Antibody Fv mutations at the interface with an ArsR family transcriptional regulator

Target, an ArsR family transcriptional regulator: MENKCNCPEELVEGYARKLKVCGHPLRLKMLCLIERQDCCVSELWQCLDQPQPVISQHLAVLKDKGIVDSATEGNKRIYRIVDPFVQNIIAGFDGILPEKSSQ

Starting Fv: VH: EVQLVESGGGLVQPGGSLRLSCAASGFDLSKYFIHWVRQSPGKGLEWVARIKASVGNTRYADSVKGRFTISADTSKNTAYLQMNSLRAEDTAIYYCSRQGRRGGRPLDYWGQGTLVTVSS VL: DIQMTQSPILLSASVGDRVTITCRASQDIHNYLAWYQQRTNGSPRLLIYSASILESGVPSRFSGSRSGTDFTLTISSLQPEDIADYYCQQSFGTRYTFGAGTKVEIK

The two are predicted to dock like this:
Amino acid sequence: MENKCNCPEELVEGYARKLKVCGHPLRLKMLCLIERQDCCVSELWQCLDQPQPVISQHLAVLKDKGIVDSATEGNKRIYRIVDPFVQNIIAGFDGILPEKSSQ
Amino acid sequence: EVQLVESGGGLVQPGGSLRLSCAASGFDLSKYFIHWVRQSPGKGLEWVARIKASVGNTRYADSVKGRFTISADTSKNTAYLQMNSLRAEDTAIYYCSRQGRRGGRPLDYWGQGTLVTVSS
Amino acid sequence: DIQMTQSPILLSASVGDRVTITCRASQDIHNYLAWYQQRTNGSPRLLIYSASILESGVPSRFSGSRSGTDFTLTISSLQPEDIADYYCQQSFGTRYTFGAGTKVEIK
């Protein structure tokens, strides 16, 4: 089966599934905060003004799909984007988050 | 063209203070994390601190926490490293570097460095 | 903090040789690893990011790879201009750490 467009079709389908998972507004904001602002979990639910269980549920979806992973750093839980495709998309986003600190 | 220029290094006695500057040009400093990395003879590269000026998000190496303060002035497109209670082991070339907006969060541009010597 | 164990400390090779520098992370850092080159009296220069992606303007003889927590920088055919110190660096944590460095020289 030839690659007619010089695009590996199986990669494109995989990328599309990842984009669908990231396409929820709250999950997209979480990914941007993790990547662009280096937020830990408690900062996510504070910044997004969402209950902890809601944020935890969305992190679980992202982790189950292999988009993020967690680690302990000192006494904090951190998340990182671990899917290379999603990493590059989110890392390249400009202007999604506030440009200036509140103080 | 992206450039970072460090200044403010020099000779200082133990217990003294020094403020380093990192002047950025060719990009808006407020949209990037800026890092300080130092290099002493025989120890190689050591990460020191970083900031994202837009939100004031800072992190420090344990070796400098409580003594060093990283800051930024977005109107001057400049980051700073205030170094207090300096010790002989803080002697190093201090680089500032920009974190690229790419996967893996690499340090994609580096300044030429400024030498800090802490000696009695 | 995440420790990066880099080897060898010193690497002597001939022009044209394939050389390999390794780093091991003390925990899983996924692809959050970069390689830097630093020539004498120069600043560090980014070579490889995301473990295996070549930075623009870096010669194609440089490559990076990952196997679990083991990372490798390879120079497929060593050139005289590749005399430098090389460092790996993890960016998975909020605090970055570097390997101890590898001095590469031509014998």
């Amino acid at each position: 089966m030839e690659n007619k467009c010089n695009c590996p079709e199986e990669l494109v389908e995989g990328y599309a599934r990842k984009l669908k998972v990231c396409g929820h507004p709250l999950r997209l904001k979480m990914l941007c905060l993790i990547e662009r602002q280096d937020c830990c979990v408690s900062e996510l639910w504070q910044c997004l003004d969402q209950p902890q269980p809601v944020i935890s549920q969305h992190l679980a979806v992202l982790k189950d799909k292999g988009i993020v992973d967690s680690a302990t750093e000192g006494n904090k839980r951190i998340y990182r984007i671990v899917d290379p495709f999603v990493q590059n998309i989110i890392a390249g986003f400009d202007g999604i988050l506030p440009e200036k600190s509140s103080q | 063209e992206v450039q970072l220029v460090e200044s403010g290094g020099g000779l200082v006695q133990p217990g003294g203070s020094l403020r380093l500057s990192c002047a950025a040009s060719g990009f808006d400093l407020s949209k990037y994390f800026i890092h300080w990395v130092r290099q002493s003879p025989g120890k190689g590269l050591e990460w020191v601190a970083r900031i994202k000026a837009s939100v004031g998000n800072t992190r420090y190496a344990d070796s400098v926490k409580g003594r060093f303060t990283i800051s930024a002035d977005t109107s001057k497109n400049t980051a700073y490293l205030q170094m207090n209670s300096l010790r002989a082991e803080d002697t190093a070339i201090y680089y500032c570097s920009r974190q690229g907006r790419r996967g893996g969060r690499p340090l994609d541009y580096w300044g030429q460095g400024t030498l800090v010597t802490v000696s009695s | 903090d995440i420790q990066m164990t880099q080897s060898p400390i010193l690497l002597s090779a001939s022009v044209g040789d394939r050389v390999t520098i390794t780093c091991r992370a003390s925990q899983d850092i996924h692809n959050y690893l970069a390689w830097y080159q630093q020539r004498t009296n120069g600043s560090p220069r980014l070579l490889i990011y995301s473990a295996s992606i070549l930075e623009s303007g870096v010669p194609s003889r440089f490559s990076g790879s990952r196997s679990g927590t083991d990372f490798t920088l390879t120079i497929s055919s060593l050139q005289p201009e590749d005399i430098a110190d090389y460092y790996c660096q993890q960016s998975f944590g909020t605090r970055y750490t570097f390997g101890a460095g590898t001095k590469v020289e031509i014998k």

The heavy chain of the starting Fv meets target R36, Q37 and D38, along with D94, E99 and K100 near the target's C-terminus. The light chain covers target strand residues D69, A71, E73, R80 and I81 and reaches Q87 on a helix. Antibody residues are marked heavy or light, and numbering is sequential along each chain. All structures are computed rather than measured, as is every verdict on whether a mutation strengthens binding, weakens it or leaves it alone.

1. Light T94W, in CDR-L3, scores level with the starting Fv, which remains the current lead. Tryptophan keeps the backbone hydrogen bond to target E73, gives up threonine's side-chain bond to it, and instead bonds to D38 while lying against C40, K76 and I78. The wider footprint brings no predicted gain.

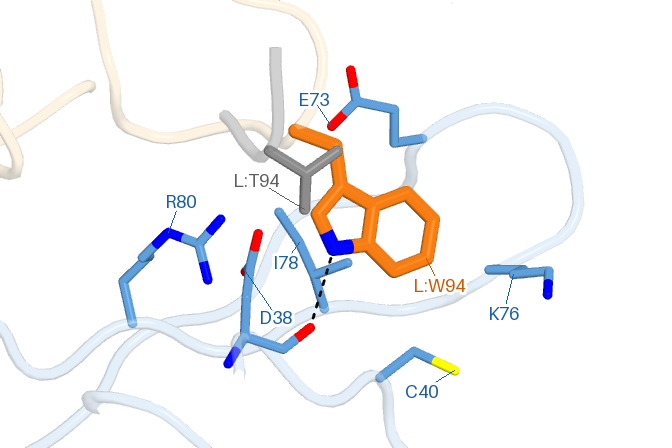
Light T94W is shown with the old side chain in gray, the new one in orange, and target residues including D38, E73 and K76 in blue. Each close-up shows one of several predicted models, with close polar atoms joined by dashes; some don't hold up in repeat predictions, and the text doesn't count them.

2. Light N31L, in CDR-L1, is expected to leave affinity unchanged. The hydrogen bond from asparagine to target Q87 disappears, and leucine only grazes P84. Either that bond is worth little or new contacts elsewhere offset its loss.

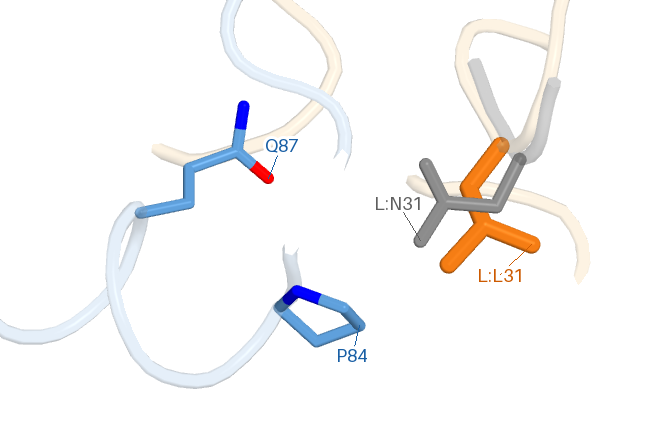
Light N31L with target P84 and Q87.

3. Heavy N57S, in CDR-H2, is predicted to preserve binding. The shorter serine loses asparagine's hydrogen bond to the backbone of target Q37, which suggests that this bond is dispensable.

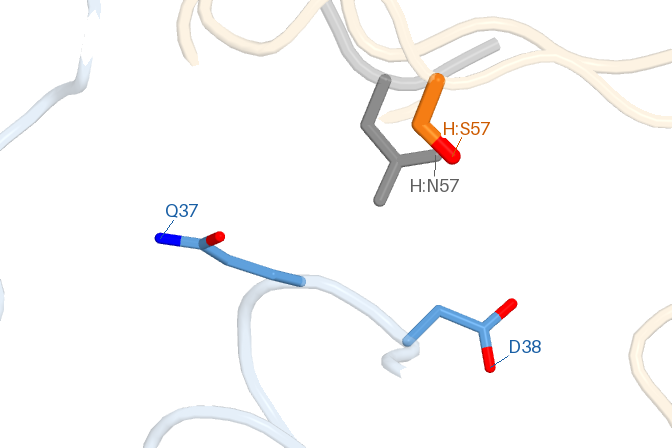
Heavy N57S beside target Q37 and D38.

4. Heavy K52S, also in CDR-H2, scores about the same as the current lead. Lysine donates a hydrogen bond to the backbone of target R36, whereas serine hardly reaches that residue. The long, charged side chain appears optional.

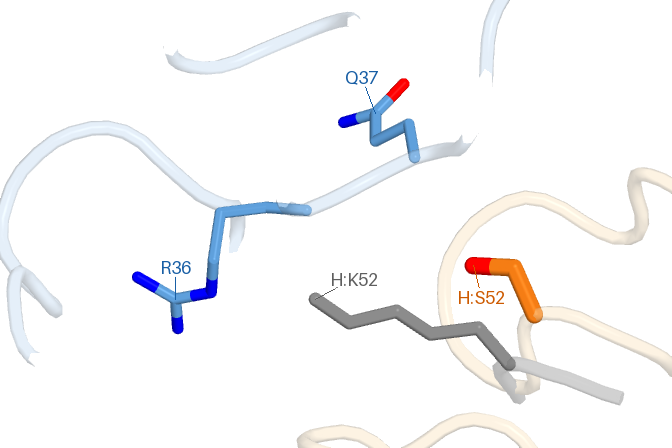
Heavy K52S near target R36 and Q37.

5. Heavy K31H, in CDR-H1, leaves the Fv about as likely to bind, by the model. Histidine rests against target E99, which lysine only brushed, but closer contact with this loop seems to add little.

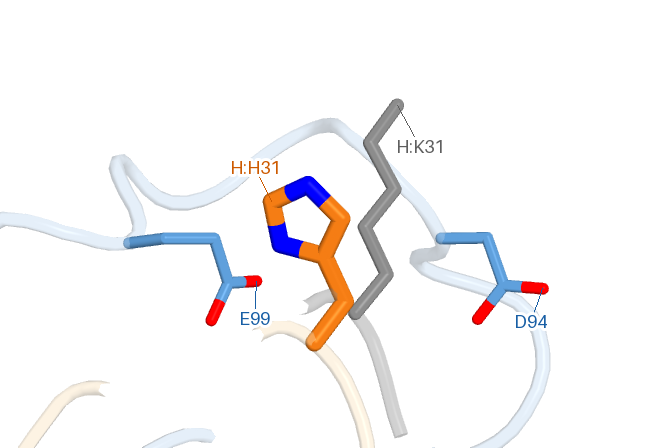
Heavy K31H with target D94 and E99.

6. Heavy V55L, in CDR-H2, is expected to maintain affinity. Leucine sits against target Q37 as valine did, and its extra length finds no new partner.

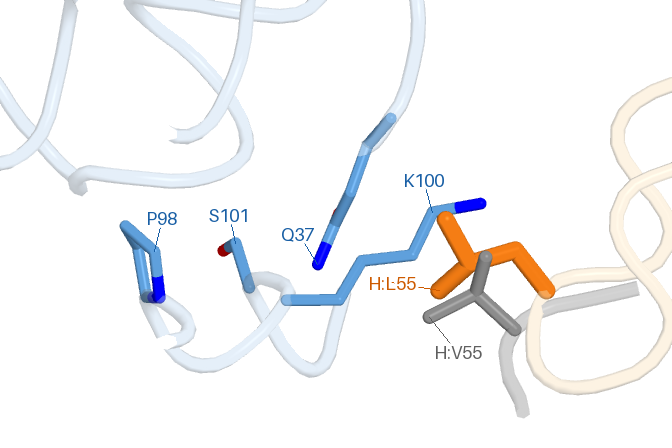
Heavy V55L with target Q37, P98, K100 and S101.

7. Light G93L, in CDR-L3, is predicted to improve binding, and this mutant becomes the current lead. Glycine made only glancing contact with target E73 and R80, while leucine lies against E73. Light R95 also settles against target E73 and heavy R105 against target R80, although light T94 and light Y32 give up some contact. The likely benefit is that a nonpolar side chain now covers the aliphatic part of the glutamate.

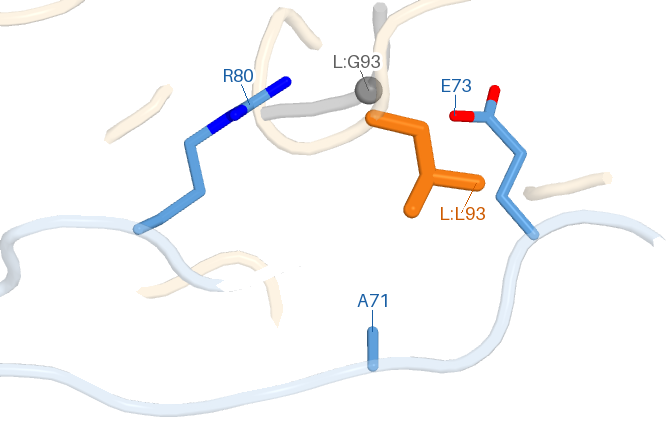
Light G93L beside target A71, E73 and R80.

8. Heavy R101T, in CDR-H3, scores on a par with the new lead. Arginine contacted target D94 and formed a salt bridge with E99, whereas threonine merely skims A91. Exposed salt bridges often yield little net energy, which may explain the tolerance.

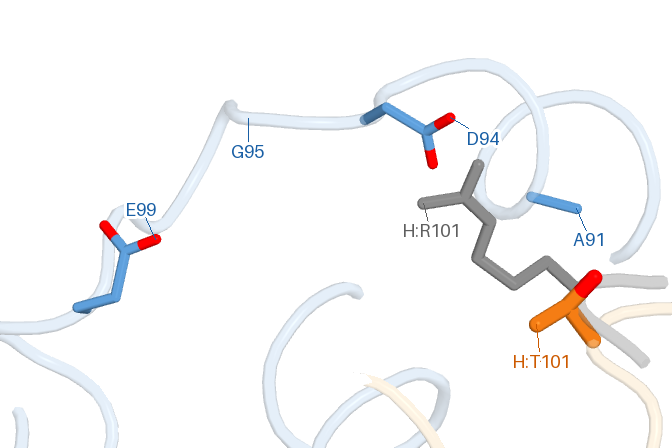
Heavy R101T with target A91, D94 and E99.

9. Heavy R101K is predicted to leave binding as it is. Lysine exchanges the salt bridge to target E99 for one to D94 and lies near the like-charged R36. With threonine also tolerated, the position shows no clear need for a positive charge.

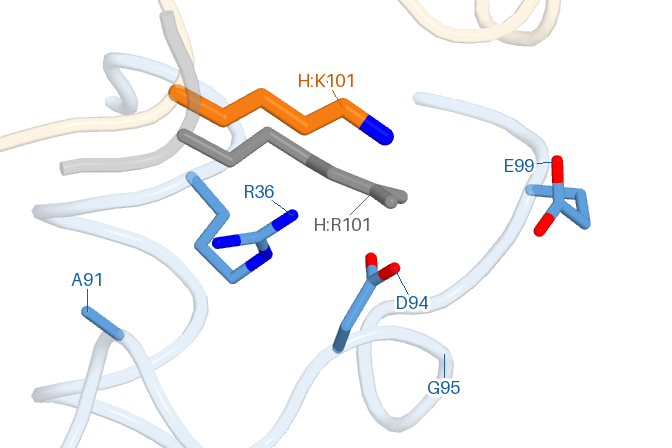
Heavy R101K among target R36, D94 and E99.

10. Heavy G103P, in CDR-H3, is expected to enhance affinity and joins light G93L in the current lead. Glycine scarcely met target Q87, but proline fits against both Q87 and A91, a helical turn apart. Light Y32 loses its hydrogen bond to target Q87. Added nonpolar contact plausibly outweighs that loss, and the proline ring may also stiffen the loop.

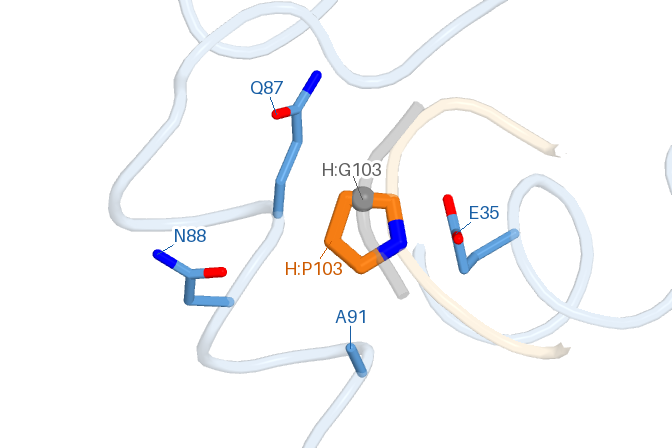
Heavy G103P with target E35, Q87, N88 and A91.

11. Heavy F33Y, in CDR-H1, is predicted to impair binding and is not kept. Phenylalanine lay against target Q37 and D38, and tyrosine trades that packing for a hydrogen bond to D38. Heavy K52 and heavy N57 lose their bonds to the target backbone, and heavy R59 loses its salt bridge with target E43. Accommodating the hydroxyl appears to unsettle the neighboring CDR-H2.

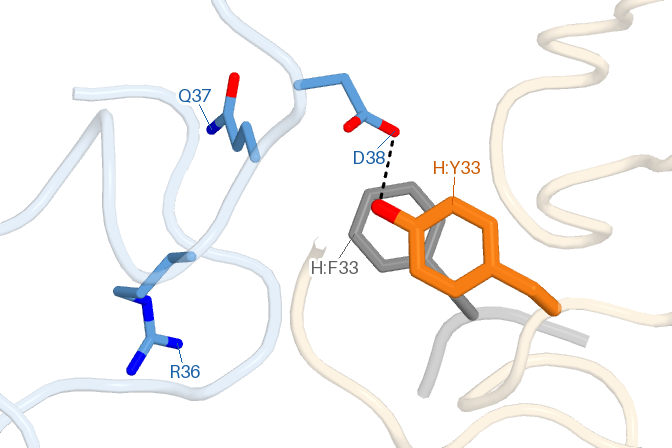
Heavy F33Y beside target R36, Q37 and D38.

12. Heavy V55Y scores level with the current lead. Tyrosine retains valine's contact with target Q37 and extends to K100, but the added reach toward the C-terminal loop brings no computed advantage.

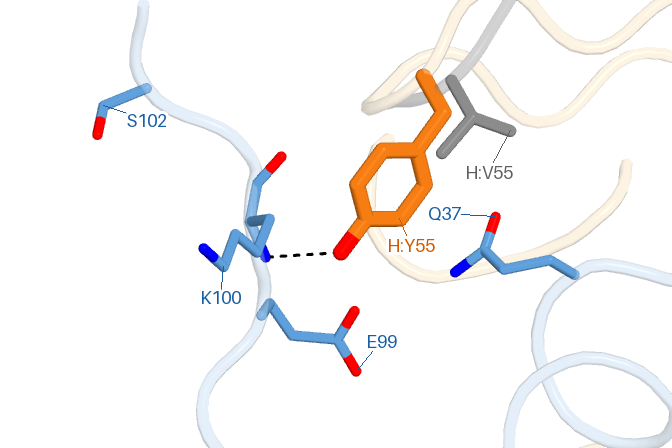
Heavy V55Y with target Q37, E99, K100 and S102.

13. Light L93Y is expected to preserve affinity, so leucine stays. The ring still covers target E73 and also meets A71 and I78, while light R95 loses its packing against target E73. An aromatic side chain seems to serve about as well as an aliphatic one here.

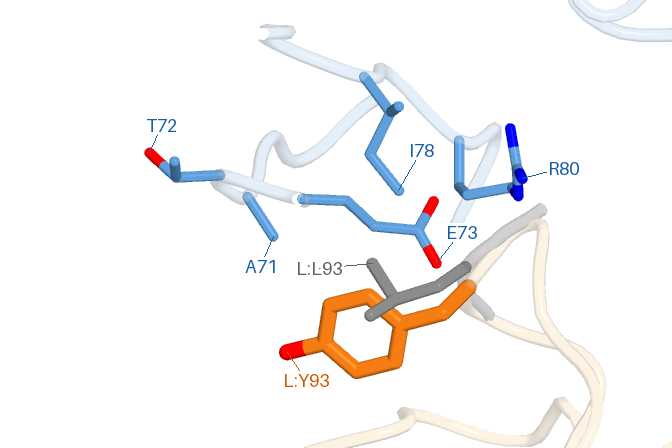
Light L93Y near target A71, E73 and I78.

14. Heavy K31Y makes the Fv neither more nor less likely to bind, by the model. Tyrosine replaces lysine's faint contact with target E99 by lying along E99 and K100. As with histidine, covering this loop appears to matter little.

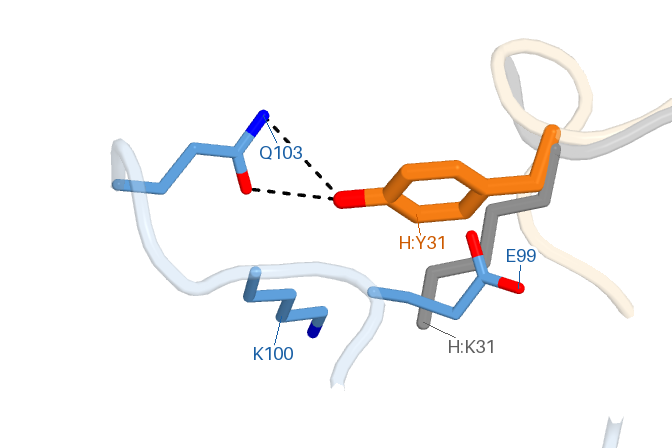
Heavy K31Y with target E99, K100 and Q103.

15. Heavy V55S has no appreciable predicted effect on binding. Serine gives up most of valine's contact with target Q37. Since leucine and tyrosine are also neutral, this position probably contributes little.

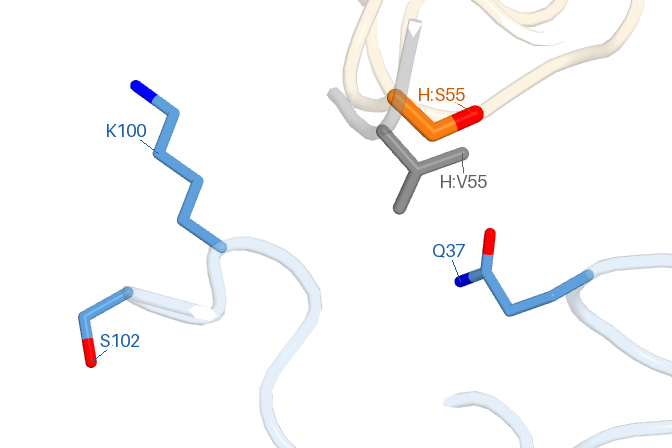
Heavy V55S near target Q37, K100 and S102.

16. Light Y32V, in CDR-L1, is expected to reduce affinity sharply, and the current lead stands. Tyrosine lay across target R80 and I81 and hydrogen-bonded to the I81 backbone, whereas valine only grazes Q87. The salt bridge from heavy R105 to target D38 and the contact of light F92 with target A71 also vanish. The tyrosine therefore looks like an anchor that helps position other loops.

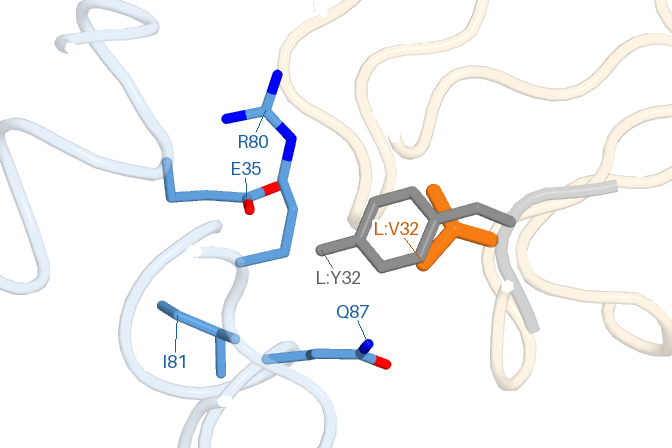
Light Y32V with target E35, R80, I81 and Q87.

17. Light L93Q scores far below the current lead and is not kept. Glutamine abandons leucine's packing against target E73, bonding instead to the backbone of T72 and, through its own backbone, to R80. Across the interface, heavy F33 loses contact with target Q37 and D38, and heavy K52 loses its bond to target R36. The polar amide may favor a shifted fit that costs more than the new bonds return.

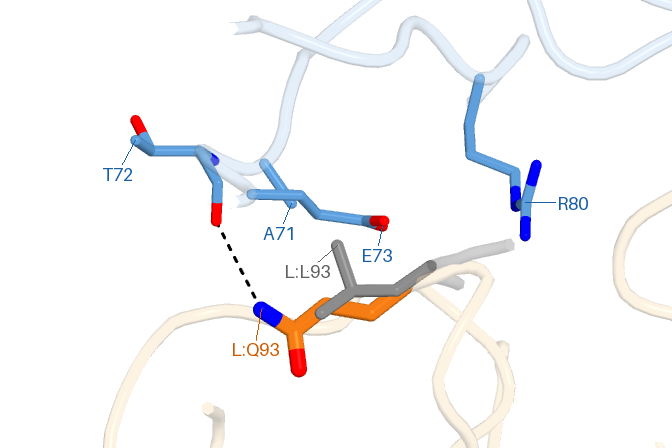
Light L93Q beside target A71, T72, E73 and R80.

The best design overall is mutant 10, which carries light G93L and heavy G103P. It scores far above the starting Fv, and its interface is predicted with confidence.

Final Fv: VH: EVQLVESGGGLVQPGGSLRLSCAASGFDLSKYFIHWVRQSPGKGLEWVARIKASVGNTRYADSVKGRFTISADTSKNTAYLQMNSLRAEDTAIYYCSRQGRRPGRPLDYWGQGTLVTVSS VL: DIQMTQSPILLSASVGDRVTITCRASQDIHNYLAWYQQRTNGSPRLLIYSASILESGVPSRFSGSRSGTDFTLTISSLQPEDIADYYCQQSFLTRYTFGAGTKVEIK

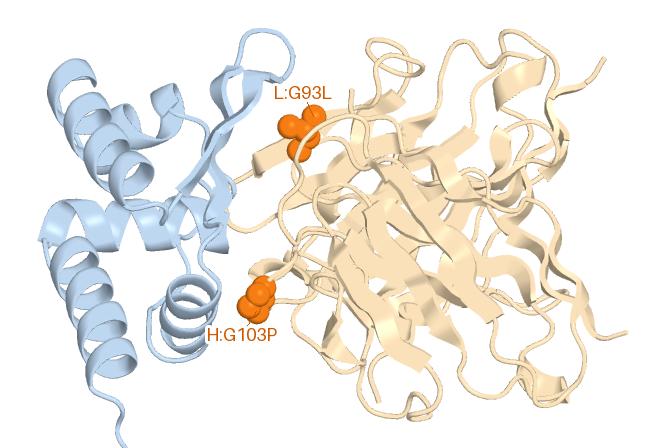
The final complex is shown with the target in pale blue, the Fv in pale orange, and the side chains changed by light G93L and heavy G103P as orange spheres.

Against this target, the predictions favor side chains with nonpolar bulk where glycine leaves surface uncovered: leucine or tyrosine at light 93, over target E73, and proline at heavy 103, against target Q87 and A91. They also favor keeping light Y32 on target R80 and I81, and heavy F33 on target Q37 and D38. Heavy 31, 52, 55, 57 and 101 and light 31 and 94 tolerate the single mutations tried, and extra contact with target E99 and K100 brings no predicted benefit. The changes to avoid are shrinking light 32 to valine, adding a hydroxyl at heavy 33 and placing glutamine at light 93. The last two form new hydrogen bonds at the expense of packing, and both are predicted to weaken binding.